# Substitutions in a minibinder against a Vibrio DsbA family protein

The target is a DsbA family protein from an unclassified Vibrio.

Target sequence: MVKVHVFYDPMCGWCYGATPLMEMIENHAHFDLCLHPGGMVSYRSVKPDFRQHILHSDKHISERTDAKFGESYLSKVASNKEFILDSFLPTRAILLAESLGISSLKSLKEIQRAHYFDGSDITQPAILAKVMQNLGGNLVEWHQALANQEQPEIAKIKASKQLMKALNVTSYPTFVAESDGQYISLQHSDYYGNPALWLQHLEHKLLNGTS

Starting binder sequence: MADESDFTEEELDVIEEALIFFMNYVQSLRNARPGRRNRELRARIREVERIAEKLRSISPSFEPYYRRFGRKLRRLL

Backbone model:
């Protein structure tokens, strides 16, 4: 098993565009996907002039990847309605789902679909609880855990930042393979929209074609 | 040990967060237009690299951050 570390954030648009590349790793018999959340944004209302930068970035992501941005989301970002980003509550949901045996990548994808496609406000515990219910479990229990839970995401994000520092990681998403005590930077951005070529590249680079 | 006039661990964490934010911004613009040179972006990268060099000269605790981020900024020029 070769570990592939991915430094990501739930509110990072290029991370949303990169989830097909993460799926190729998770579904591979010889790779072990390890997700590290960055805590990129603390609960913050996005100012109107920054929203244009988000819309431009989202357009480029959709051109370079298979990521789909829904009309409800795009309308919300373009409007005068409140638009809040938060990396911490979605990370809490992912960690709680992991403790229940639900894949962290599955949880991330469901949260990103709700945010980027459906336009749901996943910074609200009640709304996020409904999103997480799609993966299993009871709505009331999800809501209670998300609203009044200990904050395991704080320690996880701190650990992720320490690992980023140790590995000289500076941006999201970043893919780093770990094999035989060696860390190998991976150039995932060459493979946006091309997950089959990405997988071929990983097999060649990490398995030497002899496994 | 950092001296009392150097950046605190909390201050370095804030500086790191700002540098990561800038790196993500740079990467997003480059991912949008691969291989395209961007004169204004390159000028901004030079400004940030120059400021990081100044911070390095006055702050021993900043040296590992300069090595980590400064190398990557120079590669983007």
């Amino acid at each position: 098993m070769v570990k592939v570390h991915v430094f990501y954030d739930p509110m990072c648009g290029w991370c949303y565009g990169a989830t097909p590349l993460m799926e190729m790793i998770e579904n591979h018999a010889h790779f072990d996907l390890c997700l590290h959340p960055g805590g990129m944004v603390s609960y913050r209302s996005v100012k109107p002039d920054f929203r244009q930068h988000i819309l431009h970035s989202d357009k480029h992501i959709s051109e370079r990847t298979d990521a789909k941005f829904g009309e409800s989301y795009l309308s919300k970002v373009a409007s005068n309605k409140e638009f809040i980003l938060d990396s911490f509550l979605p990370t809490r949901a992912i960690l709680l789902a992991e403790s229940l045996g639900i894949s962290s990548l599955k949880s991330l994808k469901e949260i990103q679909r709700a945010h980027y496609f459906d336009g749901s406000d996943i910074t609200q515990p009640a709304i996020l609880a409904k999103v997480m219910q799609n993966l299993g479990g009871n709505l009331v229990e999800w809501h209670q855990a998300l609203a009044n839970q200990e904050q395991p995401e704080i320690a996880k994000i701190k650990a992720s930042k320490q690992l980023m520092k140790a590995l000289n990681v500076t941006s999201y998403p970043t893919f780093v393979a770990e094999s035989d005590g060696q860390y190998i930077s991976l150039q995932h951005s060459d493979y946006y929209g091309n997950p089959a070529l990405w997988l071929q590249h990983l097999e060649h680079k990490l398995l030497n074609g002899t496994s | 040990m950092a001296d009392e006039s150097d950046f605190t661990e909390e201050e370095l964490d804030v500086i790191e967060e700002a540098l990561i934010f800038f790196m993500n911004y740079v990467q997003s613009l480059r991912n949008a237009r691969p291989g395209r040179r961007n004169r204004e972006l390159r000028a901004r990268i030079r400004e940030v690299e120059r400021i990081a060099e100044k911070l390095r000269s006055i702050s021993p605790s900043f040296e590992p951050y300069y090595r980590r981020f400064g190398r990557k900024l120079r590669r983007l020029l």

Every structure here, and every gain, loss or tie in binding, is computed rather than measured.

1. How does Phe21His + Asn31Lys change affinity relative to the starting binder, our first reference? In binder helix 1, Phe21 packs against target Phe50, while Asn31 rests on target Trp14 and hydrogen-bonds through its backbone to target Arg64. Predicted affinity falls sharply, and no reliable bound structure emerges. Histidine is a more polar partner for Phe50, and lysine brings positive charge near Arg64, so either could be responsible.

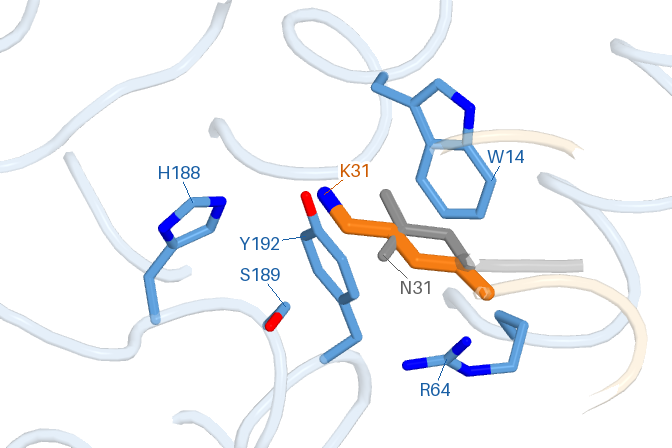
Asn31Lys near target Trp14, Arg64 and Tyr192, with the old side chain in gray, the new one in orange and target residues in blue. These views use one predicted model apiece and draw its polar contacts as dashes; some don't hold up in repeat predictions, and the text doesn't count them.

2. Does Arg39Pro, at a site early in helix 2 with no lasting target contact, leave binding better or worse? Better, the prediction says, and this becomes the reference. Pro39 makes no steady contact either, and binder Ile20 and Arg68 stop packing on target Thr170, so contacts don't explain the gain. Proline may stabilize the start of the helix.

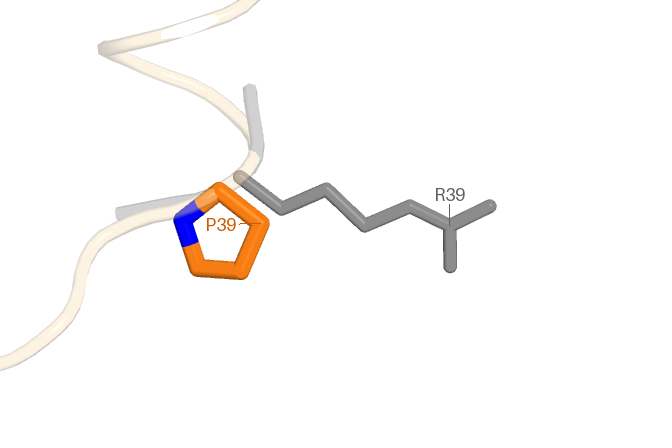
Arg39Pro, with no target residue close enough to draw.

3. Does Asn31Lys alone push affinity up or down? It replaces the binder asparagine that meets target Trp14 and Arg64. Predicted affinity goes far down, with no dependable pose. A long, positive side chain probably suits this spot poorly. This substitution could account for the first design's loss by itself, leaving the effect of Phe21His unknown.

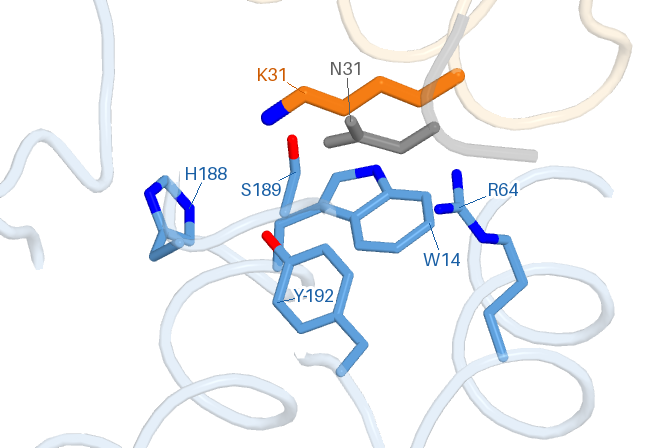
Asn31Lys with target Trp14, Arg64, His188, Ser189 and Tyr192.

4. Would skipping Asn24Asp + Ala32Gly mean missing a better binder? In helix 1, Asn24 packs on target Ser171 and hydrogen-bonds to the backbone of target Tyr172, and Ala32 touches target His60. No, predicted binding declines steeply, and the complex cannot be modelled with confidence. Aspartate lacks asparagine's hydrogen-bond donor, while glycine removes a methyl group and tends to loosen helices. Both may contribute.

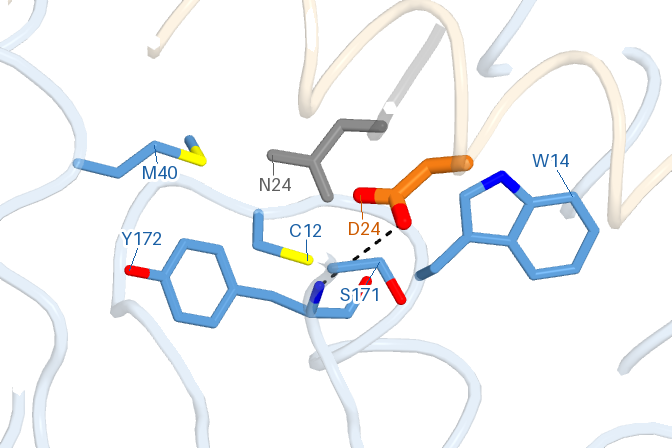
Asn24Asp with target Trp14, Met40, Ser171 and Tyr172.

5. What does Asn24Gln + Pro34Tyr do to affinity? Binder Asn24 meets target Ser171 and Tyr172, and Pro34, in the loop after helix 1, lies against target Arg64. The pair is predicted to lower it. Gln24 keeps both contacts, including the hydrogen bond, and reaches target Met40, while binder Arg68 regains Thr170. Tyr34, however, has no steady contact. Losing the packing on Arg64 is a plausible cause, though the longer glutamine may also cost something.

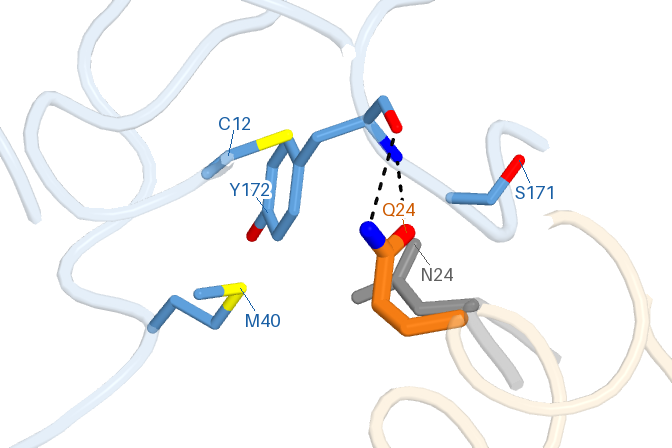
Asn24Gln with target Cys12, Met40, Ser171 and Tyr172.

6. Is binding better or worse with Met23Ile, which replaces a helix 1 side chain lying on target Thr170? Much worse, by prediction, and no convincing pose is found. Both residues are hydrophobic, so shape is the likelier issue: methionine is slender and flexible, whereas isoleucine branches right beside the backbone.

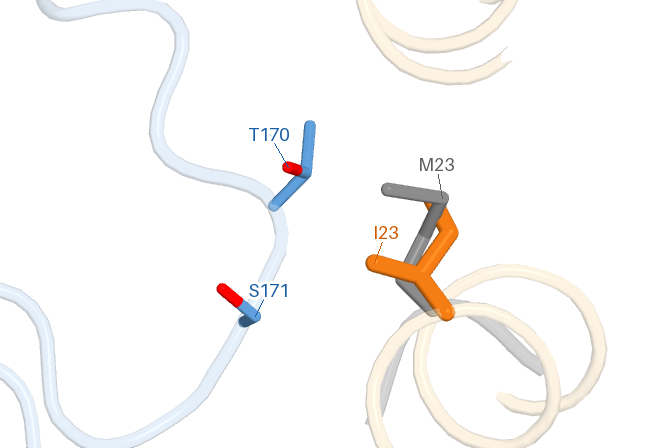
Met23Ile beside target Thr170 and Ser171.

7. Which way does Asn24Asp + Phe69Tyr move affinity? Binder Asn24 bonds to the backbone of target Tyr172, and Phe69, in helix 3, packs on target Thr170. Down by a wide predicted margin, with no trustworthy complex. Both designs containing Asp24 fare badly, which casts suspicion on placing a charge against that backbone. Still, it never appears alone, and tyrosine's added hydroxyl could also interfere.

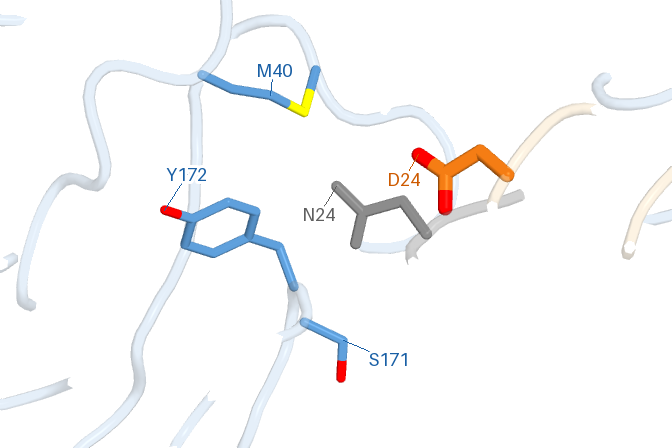
Asn24Asp with target Met40, Ser171 and Tyr172.

8. Would leaving out Ser28Val + Arg33Lys cost us a better binder? Ser28, in helix 1, hydrogen-bonds to target Trp14 and Ser57, while binder loop residue Arg33 only grazes target His60. No, binding is expected to be far weaker, and the pose is uncertain. Valine has no hydroxyl to make those bonds, so it is a likelier culprit than the conservative lysine, though the two are not separated.

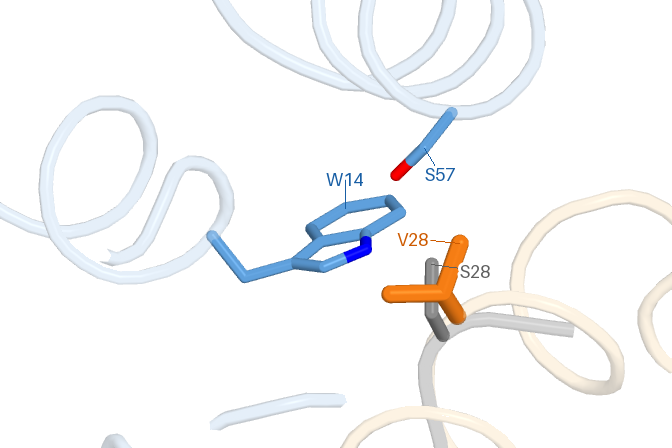
Ser28Val, laid onto the earlier design's pose, with target Trp14 and Ser57.

9. How does affinity respond to Glu49Leu + Arg71Trp? These binder positions, in helices 2 and 3 respectively, have no persistent contact with the target. Predicted affinity rises, and the pair joins Pro39 in the reference. Neither new residue settles against the target, so the contacts offer no explanation. One or both might improve the binder's own packing.

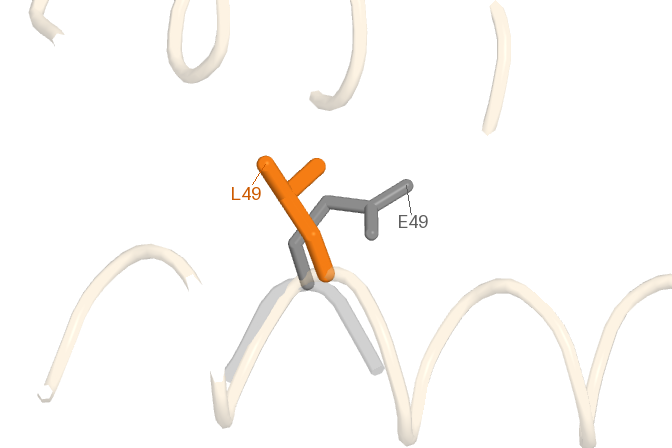
Glu49Leu, with no target residue within drawing range.

10. Does Ser57Arg + Lys72Glu make for better or worse binding? The binder's Ser57, in helix 2, has no steady target contact, but Lys72, in helix 3, packs on target Thr170 and hydrogen-bonds to the backbone of target Asn168. Better, as modelled, and both are carried into the reference. Arg57 forms no lasting contact, and Glu72 loses the hydrogen bond and merely brushes Thr170. That bond is evidently dispensable here, but the source of the gain is unclear.

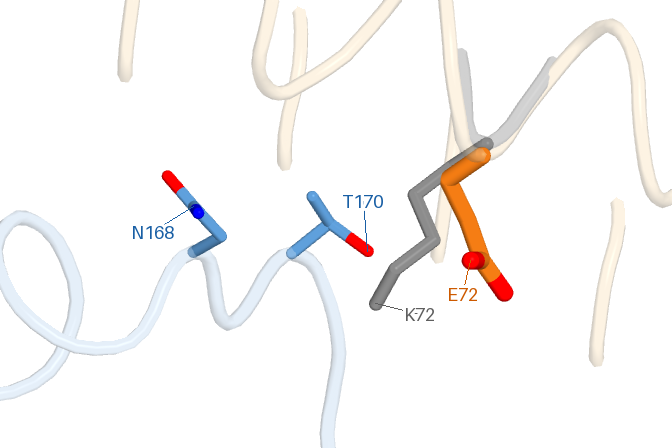
Lys72Glu near target Asn168 and Thr170.

11. Does Pro34Lys + Phe69Glu send affinity up or down? Binder Pro34 sits against target Arg64, and binder Phe69 against target Thr170. Far down, the prediction says, with no credible bound arrangement. Lysine puts positive charge beside an arginine, and glutamate replaces a nonpolar ring with a charged group. Either could disrupt the packing.

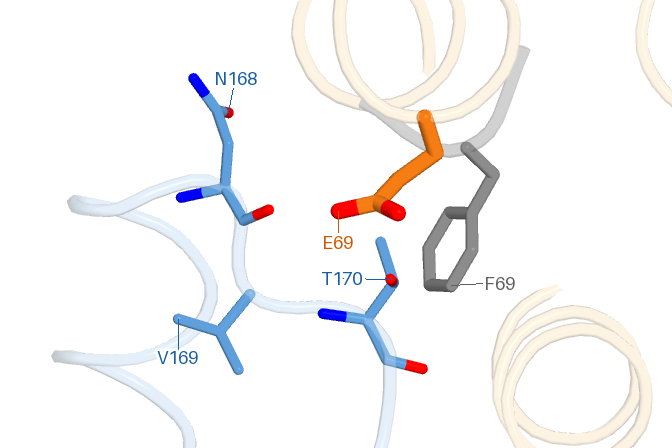
Phe69Glu, laid onto the earlier design's pose, with target Asn168, Val169 and Thr170.

12. Would passing over Ile20Gln mean missing an improvement? Ile20, in helix 1, packs against target Tyr172. No, predicted binding declines. Gln20 only skims target Met164, Val169, Thr170 and Tyr172. This largely nonpolar patch probably favors a firm hydrophobic contact over a polar amide.

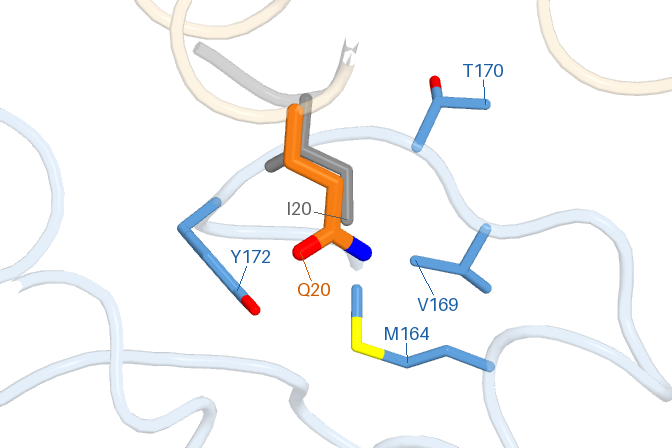
Ile20Gln among target Met164, Val169, Thr170 and Tyr172.

13. How does Met23Ile change affinity in the current reference, where binder Met23 still rests on target Thr170? It is predicted to lower it greatly. This time there is a pose, with Ile23 on Thr170. Binder Tyr25 gains packing on target His53, Gln27 a hydrogen bond to target Ser171, and Glu72 packing on Thr170, but binder Glu16 loses its salt bridge to target Lys165. The branched side chain may shift how the helix sits, at a cost the added contacts don't repay.

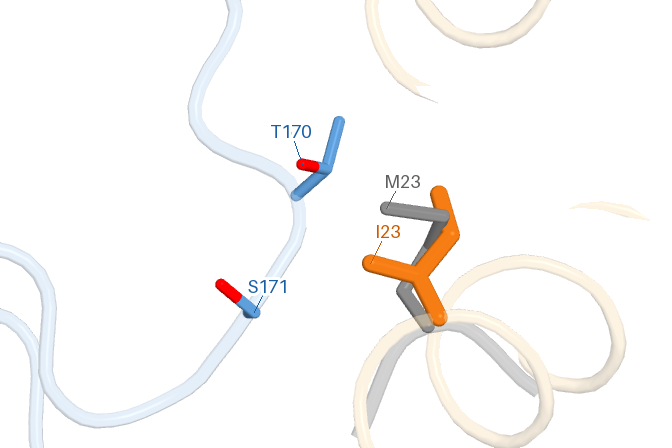
Met23Ile with target Thr170 and Ser171.

14. Is the binder better or worse off with Ala32Leu, which enlarges the helix 1 residue touching target His60? Much worse, by prediction. Leu32 still meets His60, but binder Glu16 loses its salt bridge to target Lys165, Ser28 its hydrogen bond to target Ser57, and Pro34 its packing on target Arg64. The extra bulk probably props the helix away from the surface.

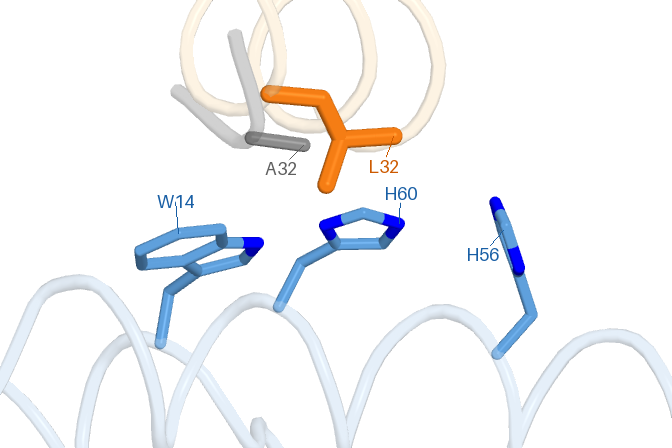
Ala32Leu with target Trp14, His56 and His60.

15. Does Met23Leu + Pro34Tyr raise or lower affinity? The original binder residues pack on target Thr170 and Arg64, respectively. Predicted affinity drops a long way, and no pose can be trusted. Tyr34 has already appeared in a weaker design, so leucine cannot take all the blame. Like isoleucine, though, it is branched and may not reproduce methionine's fit.

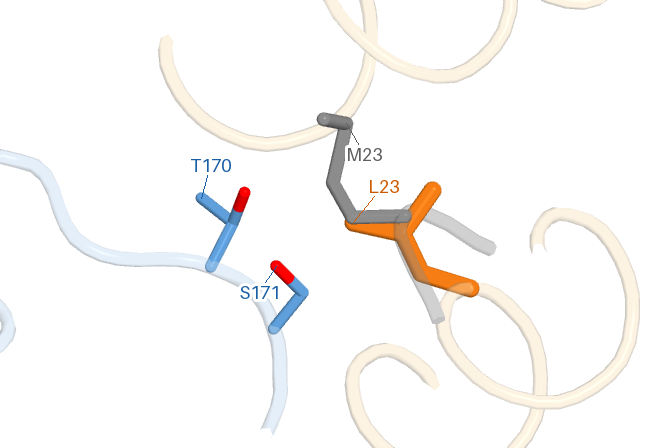
Met23Leu next to target Thr170 and Ser171.

16. Would omitting Ala32Phe, which puts an aromatic ring where the binder's alanine meets target His60, mean missing a better binder? No, the expected binding is far weaker. Phe32 keeps the His60 contact and binder Ser28 gains packing on target Trp14, but binder Pro34 comes off target Arg64, as it does with leucine. There seems to be little room for a large side chain here.

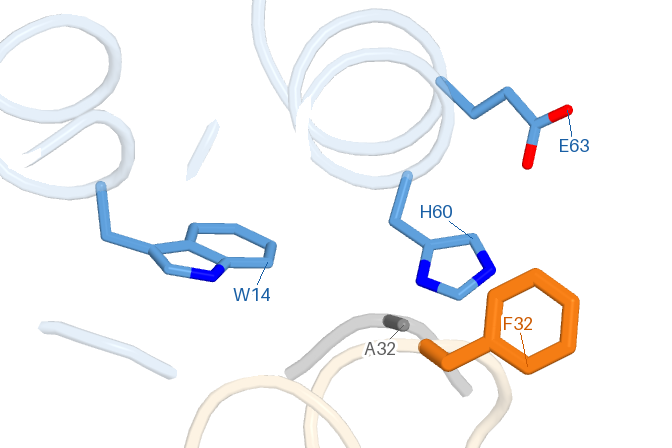
Ala32Phe with target Trp14, His60 and Glu63.

The best design overall is the tenth, which carries Arg39Pro + Glu49Leu + Ser57Arg + Arg71Trp + Lys72Glu. It has a confidently modelled interface and is predicted to bind far better than the starting binder.

Final binder sequence: MADESDFTEEELDVIEEALIFFMNYVQSLRNARPGRRNPELRARIREVLRIAEKLRRISPSFEPYYRRFGWELRRLL

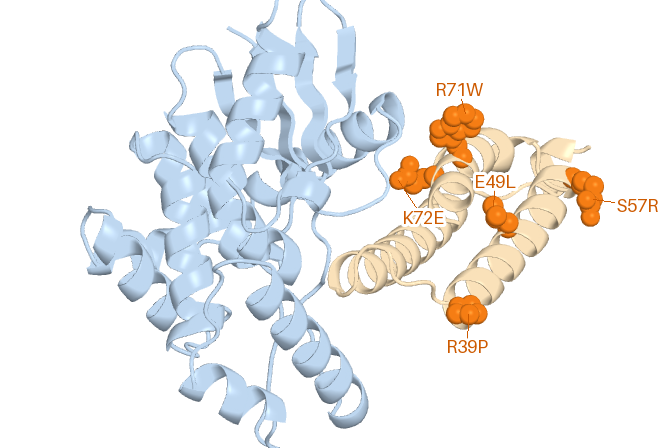
The final complex, with the target in pale blue, the binder in pale orange and side chains that differ from the start as orange spheres.

What does this target want? The predictions favor an interface carried mainly by binder helix 1. It offers hydrophobic Ile20 to target Tyr172, aromatic Phe21 to Phe50 and unbranched Met23 to Thr170. Further along, the neutral amide of Asn24 bonds to the Tyr172 backbone, the hydroxyl of Ser28 bonds to target Trp14 and Ser57, and Asn31 meets Trp14 and Arg64. Small Ala32 fits against His60, and the following loop sets Pro34 on Arg64.

Acidic binder residues complement the target's lysines in the final model, with Asp13 and Glu16 pairing with Lys165, and Glu17 with Lys161. From helix 3, Tyr65 meets target Lys165, Arg68 packs on Lys165 and Asn168 and bonds to the Val169 backbone, and Phe69 covers Thr170. Of these, only Phe69 is ever substituted.

The clearest things to avoid, by prediction, are glutamine at binder position 20, isoleucine at 23, lysine at 31 and bulk at 32. Changes at 21, 24, 28, 34 and 69 also accompany losses, but only in pairs, so the evidence there is weaker. The predictions favor preserving this binding face and varying positions away from it or at its edge, where all the retained substitutions lie.